# Nanobody substitutions at the interface with a DUF3783 domain-containing protein

The target is a DUF3783 domain-containing protein from Eubacteriales.

Target sequence: MKRQDMKMNQRKNSGAAVLLYNLDGSERARKIKFILVRMGVRIKNIKKEDYLKPIGALAGVPGIEPGGSCYDGPGFTEEMLVMKGFTGRQIDEMIMSFRKEKLKKINLKAVLTDTNQTWDSMTLYENLRDEHEEMSGQ

Starting nanobody, numbered sequentially along the chain: QVQLQESGGGLVQAGGSLRLSCAASGSTFGIRRGGWYRQAPGKQREFVAISFSKRIYYAGSVKGRFTISRDNAKNTVYLQMNSLEPEDTAVYYCNVLIPEFIYWGQGTQVTVSA

In silico complex, binder last:
């Protein structure tokens, strides 16, 4: 017997992954994660103690050392989403799926790049927060 | 091309103070993020303090005793360390973001005697 139910979740793992920050324990978080899983995207929930490790290491980029620094400073409460290995079509699909489910947007989003993969999460967060504030204060 | 010169380490008695400096040269851009980390023998490197443009973050173990600051005219990051304890003994590394890239200093030894 074929697994016909599995066909709806048969999206191949395309190598895409996402780092999620502060998306836990809520109905909103559950819906967001369901959409990502349905798209075949691997999910990594990032905890505060890992905020000073290179984001490329957290995302599983080969050759980036995870470092030994444990972060015991203040975290941040804003949602943040970092995309590894997304195509433009996958980004569009994710955004449209969120909109179809009437989910408020995640304000802090980034694509993992050769440059920012060596940054830690605190550095990326501060950079994205500053950019978001500048755009909002036009 | 970018070079970091750390200074201000040394031997100090418990309860004393030291001020570490980290001066950046070889870039026309300023420091966007300044930071200090430390590593004691047999331990992993740990976060001490990070200064962004508007916000400063400290490790819980140093909050209230250490102060990070910057002098943008000198392209220099400082760590004022007060009320030092033997547990603060470590090699201290500065770490800076100068547009797009993170640079590390070579480290300076801080030794706090009982």

All structures and effects on binding described here are computed, and none has been tested by experiment.

## CDR2 and the target's helical face

Introducing Lys54→Arg into the starting nanobody is predicted to leave binding about the same. Lys54, in CDR2, forms a salt bridge with target Glu133. Arginine keeps this pairing and also reaches target Asp130, as its broad guanidinium group is well suited to do. The added salt bridge brings no clear benefit, and the starting design remains the current lead.

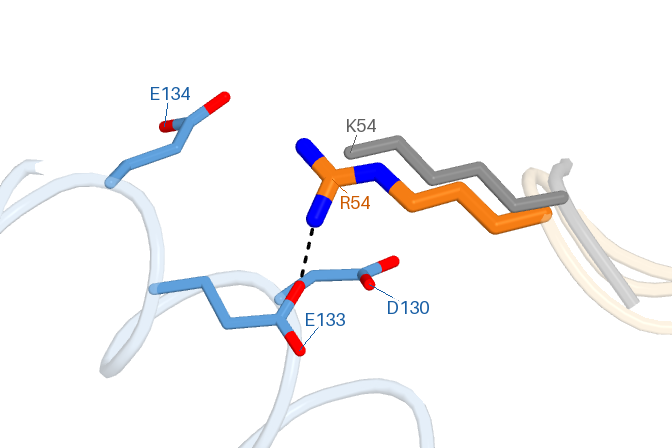
Lys54→Arg beside target Asp130, Glu133 and Glu134, with the old side chain in gray, the new one in orange and target residues in blue. Here and below, any dashes link polar atoms that lie close in one sampled model; some don't hold up in repeat predictions, and the text doesn't count them.

The mutant Lys54→Val is classed as affinity-preserving in the model. Valine is short and uncharged, so the salt bridge with target Glu133 disappears and position 54 makes no persistent contact. Elsewhere, binder Glu100 gains a hydrogen bond to target Thr115. Since neither extending nor removing the charge pairing matters much, it probably contributes little, as is common for salt bridges exposed to water. Lys54 is retained.

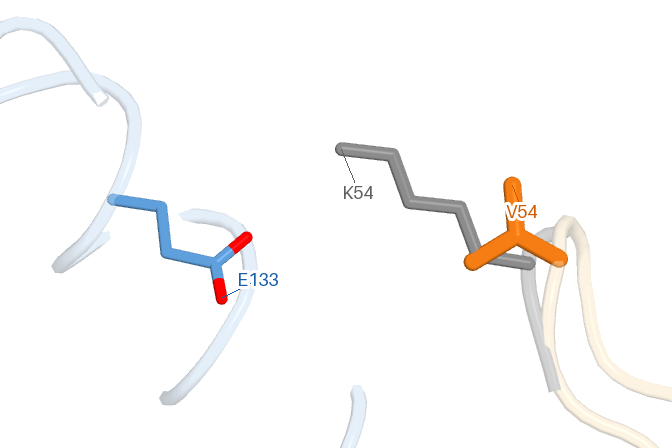
Lys54→Val, shown with target Glu133.

The substitution Phe52→Leu is expected to weaken the interaction greatly. In the current lead, this CDR2 ring lies against Met122, Thr123 and Glu126 on the target's helical face. The mutant cannot be placed on the target with confidence, so its contacts are unknown. Leucine is also hydrophobic, which suggests that the site needs the size and flat surface of the ring as well as its nonpolar character. Phe52 stays.

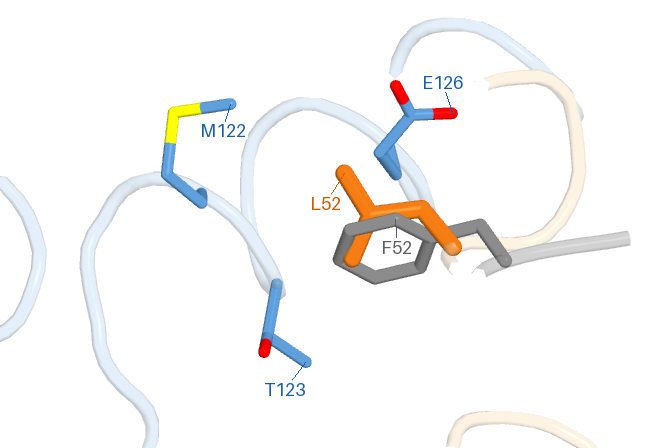
Phe52→Leu, with the mutant overlaid on the earlier design's pose near target Met122, Thr123 and Glu126.

## CDR2 and the target loop around Asp72

Adding Ala59→Gly to the binder should make binding tighter, according to the model. Residue 59, at the end of CDR2, only grazes target Asp72 as either alanine or glycine. The difference appears at its framework neighbor, Gly60, which gains a backbone hydrogen bond to Asp72. Removing the methyl group may give the chain the room or flexibility to turn toward this target loop. The mutant becomes the current lead.

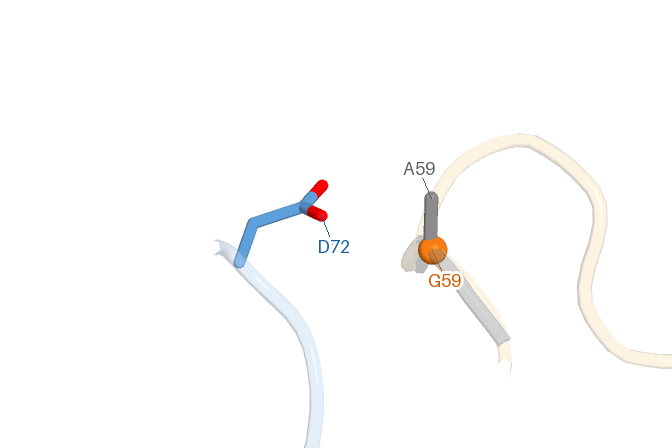
Ala59→Gly next to target Asp72.

Introducing Tyr57→Asp into this lead is predicted to leave binding essentially intact. The CDR2 tyrosine packs against target Pro74 and Met122 and hydrogen-bonds to Glu126. Aspartate keeps the Pro74 contact, gives up the others and forms a hydrogen bond to target Tyr71.

The surrounding contacts also shift. Binder Ser53 gains a hydrogen bond to target Glu126, and binder Arg55 gains one to the backbone of target Gly75. Arg55 loses its salt bridge with Glu126 and its packing against target Arg129, while binder Phe52 loses contact with target Thr123. The gains and losses appear to cancel, and the substitution is not carried forward.

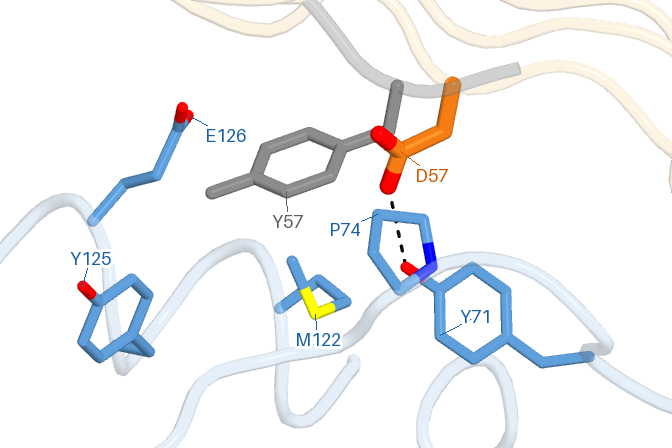
Tyr57→Asp among target Tyr71, Pro74, Met122, Tyr125 and Glu126.

## CDR3 and CDR2 along the target from Thr115 to Asp130

The mutant Glu100→Pro is classed as affinity-enhancing in the model. Glu100, in CDR3, rests against target Thr115 and makes a backbone hydrogen bond to target Trp119. Proline loses the Thr115 contact and keeps the hydrogen bond, so no new contact accounts for the gain. Its ring may hold the loop in a shape suited to binding, and removing a negative charge may help near an acidic stretch of the target. Pro100 joins Gly59 in the current lead.

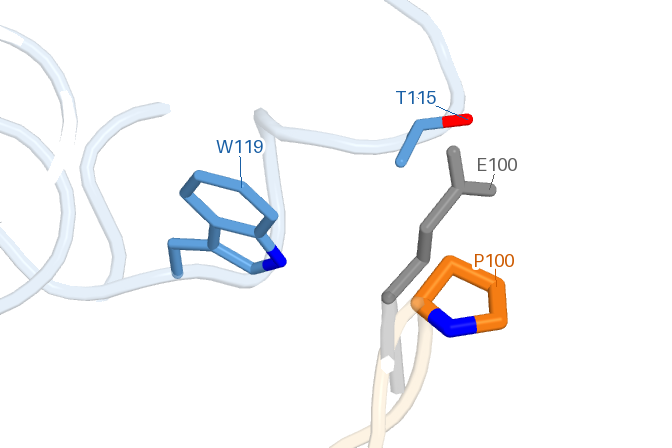
Glu100→Pro beside target Thr115 and Trp119.

The substitution Arg55→Lys is expected to weaken the interaction. Arg55, in CDR2, forms salt bridges with target Glu126 and Asp130 and packs against Glu126 and Arg129, despite sharing the charge of the latter. Lysine remains against Arg129 but loses the salt bridges and the Glu126 packing. In CDR1, binder Arg32 also loses a hydrogen bond to target Asn127.

Positive charge alone thus seems insufficient. A guanidinium group can span neighboring carboxylates and stack against another arginine, whereas the shorter lysine appears to keep the repulsion without the compensating attraction. Arg55 is retained.

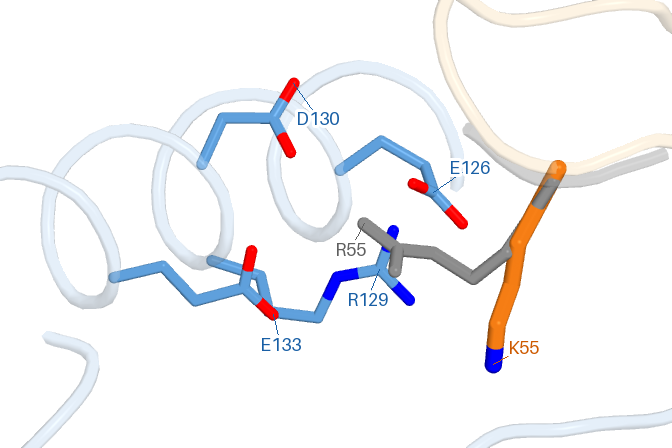
Arg55→Lys, shown with target Glu126, Arg129, Asp130 and Glu133.

Adding Ile102→Phe should tighten predicted binding. Isoleucine at this CDR3 position packs against target Trp119, and phenylalanine covers both Trp119 and Thr123. Binder Ile50 meanwhile exchanges its contact with target Leu52 for one with target Met122. The larger, flatter side chain probably buries more surface beside the tryptophan and may settle the nanobody more snugly against the helix. The current lead now carries Ala59→Gly + Glu100→Pro + Ile102→Phe.

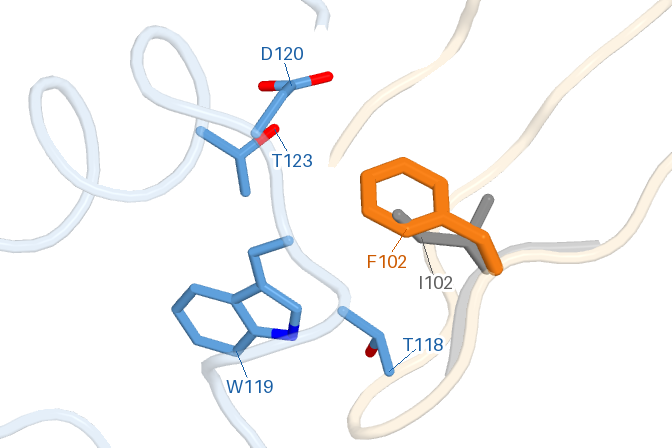
Ile102→Phe near target Thr118, Trp119, Asp120 and Thr123.

Introducing Tyr57→Asp again, now alongside Pro100 and Phe102, is predicted to lower binding. Here the tyrosine packs against target Pro74, Met122 and Glu126 and hydrogen-bonds to Glu126. As before, aspartate touches Pro74 and bonds to target Tyr71, and binder Arg55 reaches the backbone of target Gly75. Binder Ile50 slips from Met122 back to target Leu52, binder Phe52 loses target Thr123, and Arg55 no longer packs against Glu126.

The compensating bond from binder Ser53 does not appear this time, and the newer lead may have more helix packing to lose. A substitution that is neutral in one background can therefore be costly in another. Tyr57 stays.

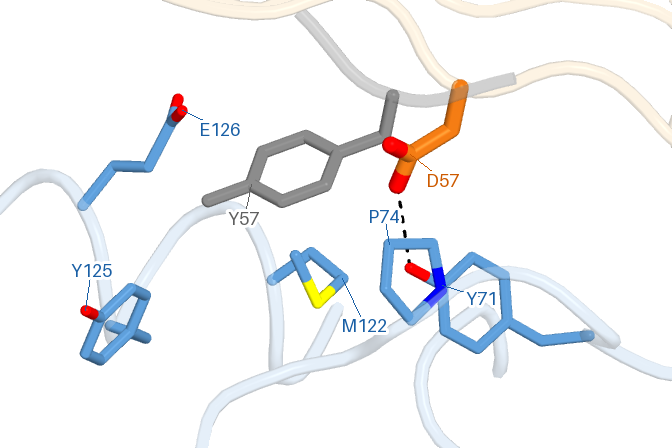
Tyr57→Asp with target Tyr71, Pro74, Met122, Tyr125 and Glu126 drawn around it.

The mutant Pro99→Gly is classed as affinity-preserving in the model. Neither residue makes lasting contact with the target from this CDR3 position. Glycine allows far more backbone motion than proline, so the result suggests that rigidity at position 99 matters little, at least with Pro100 beside it. The current lead is unchanged.

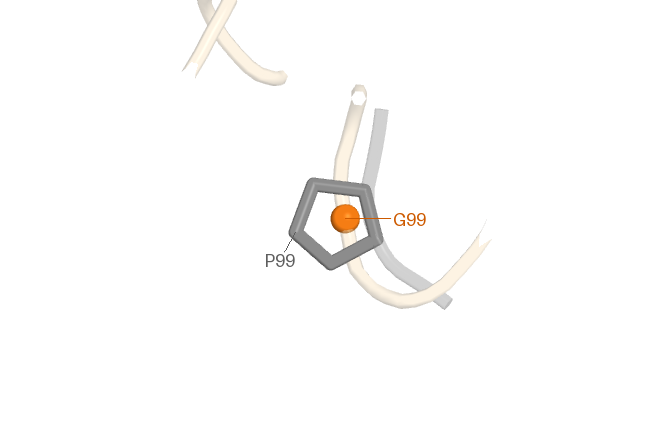
Pro99→Gly, with no target residue close enough to be drawn.

## The edge and center of the CDR2 surface

The substitution Ser53→Asn is expected to have little effect on the interaction. Serine only brushes target Asp130, and asparagine does the same. The longer amide could in principle donate a hydrogen bond to the carboxylate, but none appears. Position 53 seems peripheral enough to accept either small polar residue, and serine is kept.

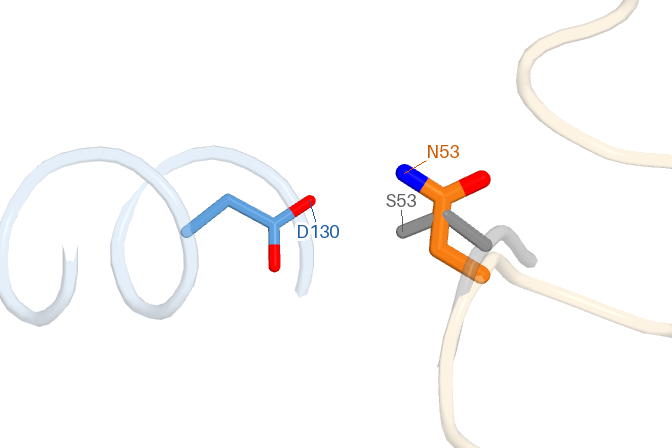
Ser53→Asn next to target Asp130.

Adding Arg55→Leu should make binding much weaker, according to the model. No reliable bound arrangement emerges for this mutant. Leucine removes the like-charge encounter with target Arg129, but it cannot form arginine's salt bridges with target Glu126 and Asp130, and it would set a nonpolar group among charged ones. Together with the lysine mutant, this suggests that both the charge and the shape of arginine matter. Arg55 stays.

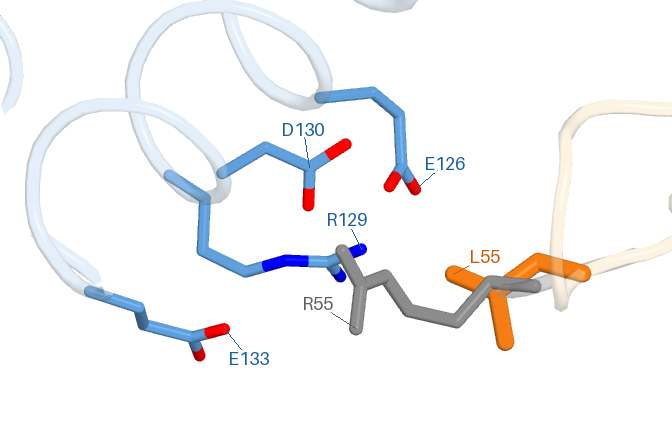
Arg55→Leu, shown with target Glu126, Arg129, Asp130 and Glu133.

Introducing Tyr57→Asn is predicted to lower binding sharply. The model finds no dependable placement for the mutant. Asparagine is probably too small to reproduce the tyrosine's packing across target Pro74 and Met122 while also reaching Glu126. Size cannot be the whole explanation, because the similarly sized aspartate costs less in the same lead, and the contacts do not account for that difference. Tyr57 is retained.

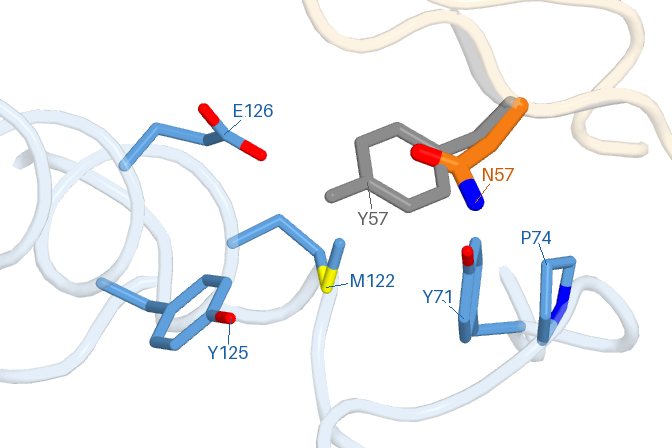
Tyr57→Asn, with the mutant overlaid on the earlier design's pose among target Tyr71, Pro74, Met122, Tyr125 and Glu126.

The mutant Ile50→Tyr is classed as strongly affinity-lowering in the model. Ile50, at the start of CDR2, packs against target Met122 in the current lead, and the mutant yields no trustworthy complex. A plausible reason is that the long phenolic side chain crowds a space suited to a compact aliphatic residue, or buries its hydroxyl without a partner. The benefit of a ring at position 102 does not carry over to this site, and Ile50 stays.

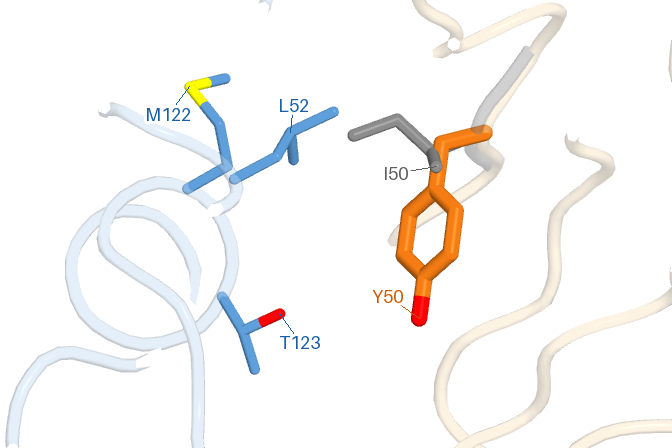
Ile50→Tyr, with the mutant overlaid on the earlier design's pose near target Leu52, Met122 and Thr123.

## CDR3 and CDR1 around target Thr123

The substitution Leu97→Met is expected to leave the interaction much as it is. Leu97, in CDR3, makes only marginal contact with target Trp119 and Thr123, whereas the longer methionine packs against both. The closer fit brings no clear gain, perhaps because binder Phe102 already covers these residues or because immobilizing a flexible side chain has its own cost. Leucine is kept.

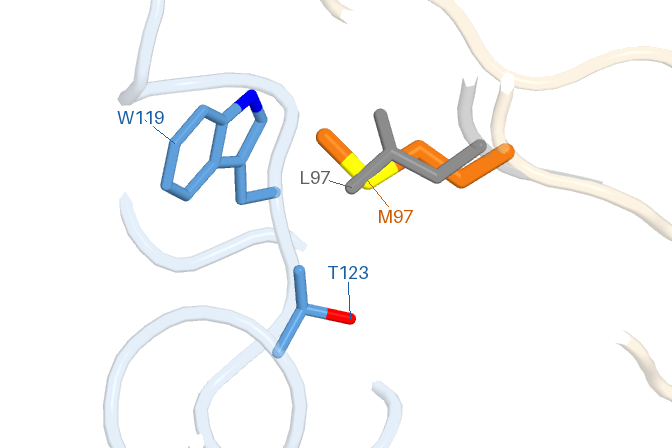
Leu97→Met beside target Trp119 and Thr123.

Adding Arg33→His should weaken predicted binding. Arg33, in CDR1, forms a salt bridge with target Asp120 and a hydrogen bond to target Thr123. Histidine makes neither and merely skims Thr123, and binder Ile50 loses its packing against target Met122. Being shorter and mostly uncharged at neutral pH, histidine probably lacks both the reach and the charge to engage Asp120. Arg33 is retained.

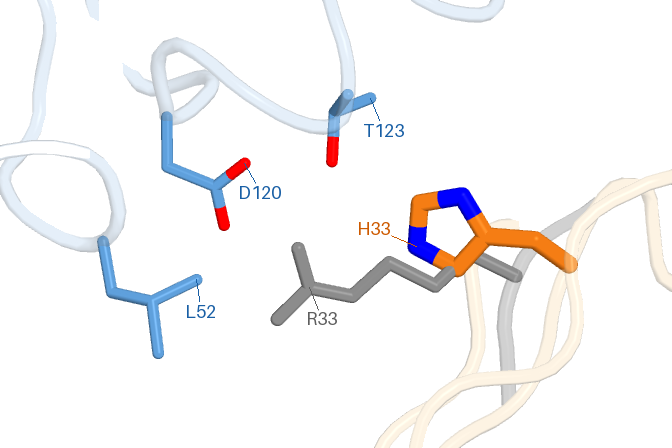
Arg33→His near target Leu52, Asp120 and Thr123.

Introducing Phe102→Leu is predicted to lower binding. Leucine still packs against target Trp119 but loses Thr123, and binder Ile50 returns from target Met122 to target Leu52. This is the pattern seen earlier with isoleucine at position 102. The agreement between the two aliphatic residues supports the inference that the ring's wider coverage is what helps. Phe102 stays.

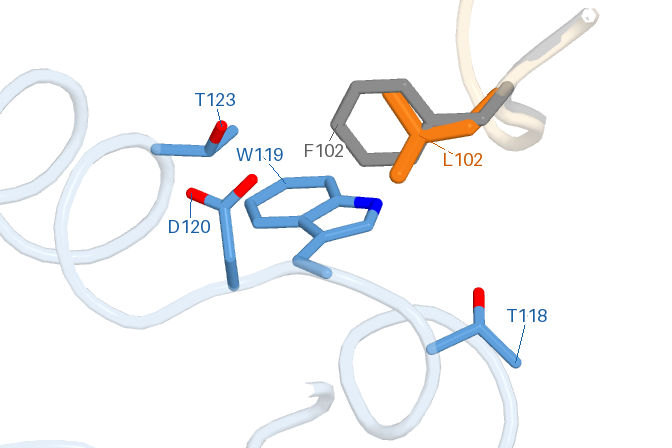
Phe102→Leu, shown with target Thr118, Trp119, Asp120 and Thr123.

## The interface as a whole

The best design carries Ala59→Gly + Glu100→Pro + Ile102→Phe. It is predicted to bind far better than the starting nanobody, although confidence in its modeled interface is only moderate.

Final nanobody sequence: QVQLQESGGGLVQAGGSLRLSCAASGSTFGIRRGGWYRQAPGKQREFVAISFSKRIYYGGSVKGRFTISRDNAKNTVYLQMNSLEPEDTAVYYCNVLIPPFFYWGQGTQVTVSA

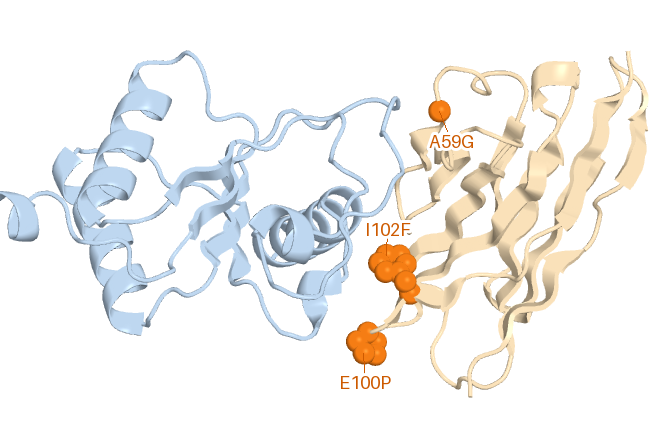
The final complex, with the target in pale blue, the binder in pale orange and side chains that differ from the start as orange spheres.

The predictions favor a binder that covers the target surface formed by Trp119, Met122, Thr123 and Glu126 with well-fitted hydrophobic side chains. These are phenylalanine at binder positions 52 and 102, a compact isoleucine at 50, and a tyrosine at 57 that extends to target Pro74 and hydrogen-bonds to Glu126. They also favor arginine at binder positions 33 and 55, the first pairing with target Asp120 and the second with Glu126 and Asp130.

The backbone appears to matter too. Glycine is favored at binder position 59, where it accompanies a hydrogen bond from Gly60 to target Asp72, and proline at 100, where the backbone bonds to target Trp119. Framework residues Tyr37 and Phe47 pack against the target's loops at Leu52, Ser69 and Tyr71, and Arg32 in CDR1 bonds to target Asn127, but their side-chain requirements are untested.

Binder positions 53, 54, 97 and 99 tolerate the substitutions tried, and added contacts at 54 and 97 bring no clear predicted gain. The predictions argue against replacing the rings at 52 and 102 with aliphatic residues, placing a small polar residue at 57 in the final design, putting a bulky ring at 50, or exchanging the arginines at 33 and 55 for shorter side chains, even one that keeps the positive charge at 55.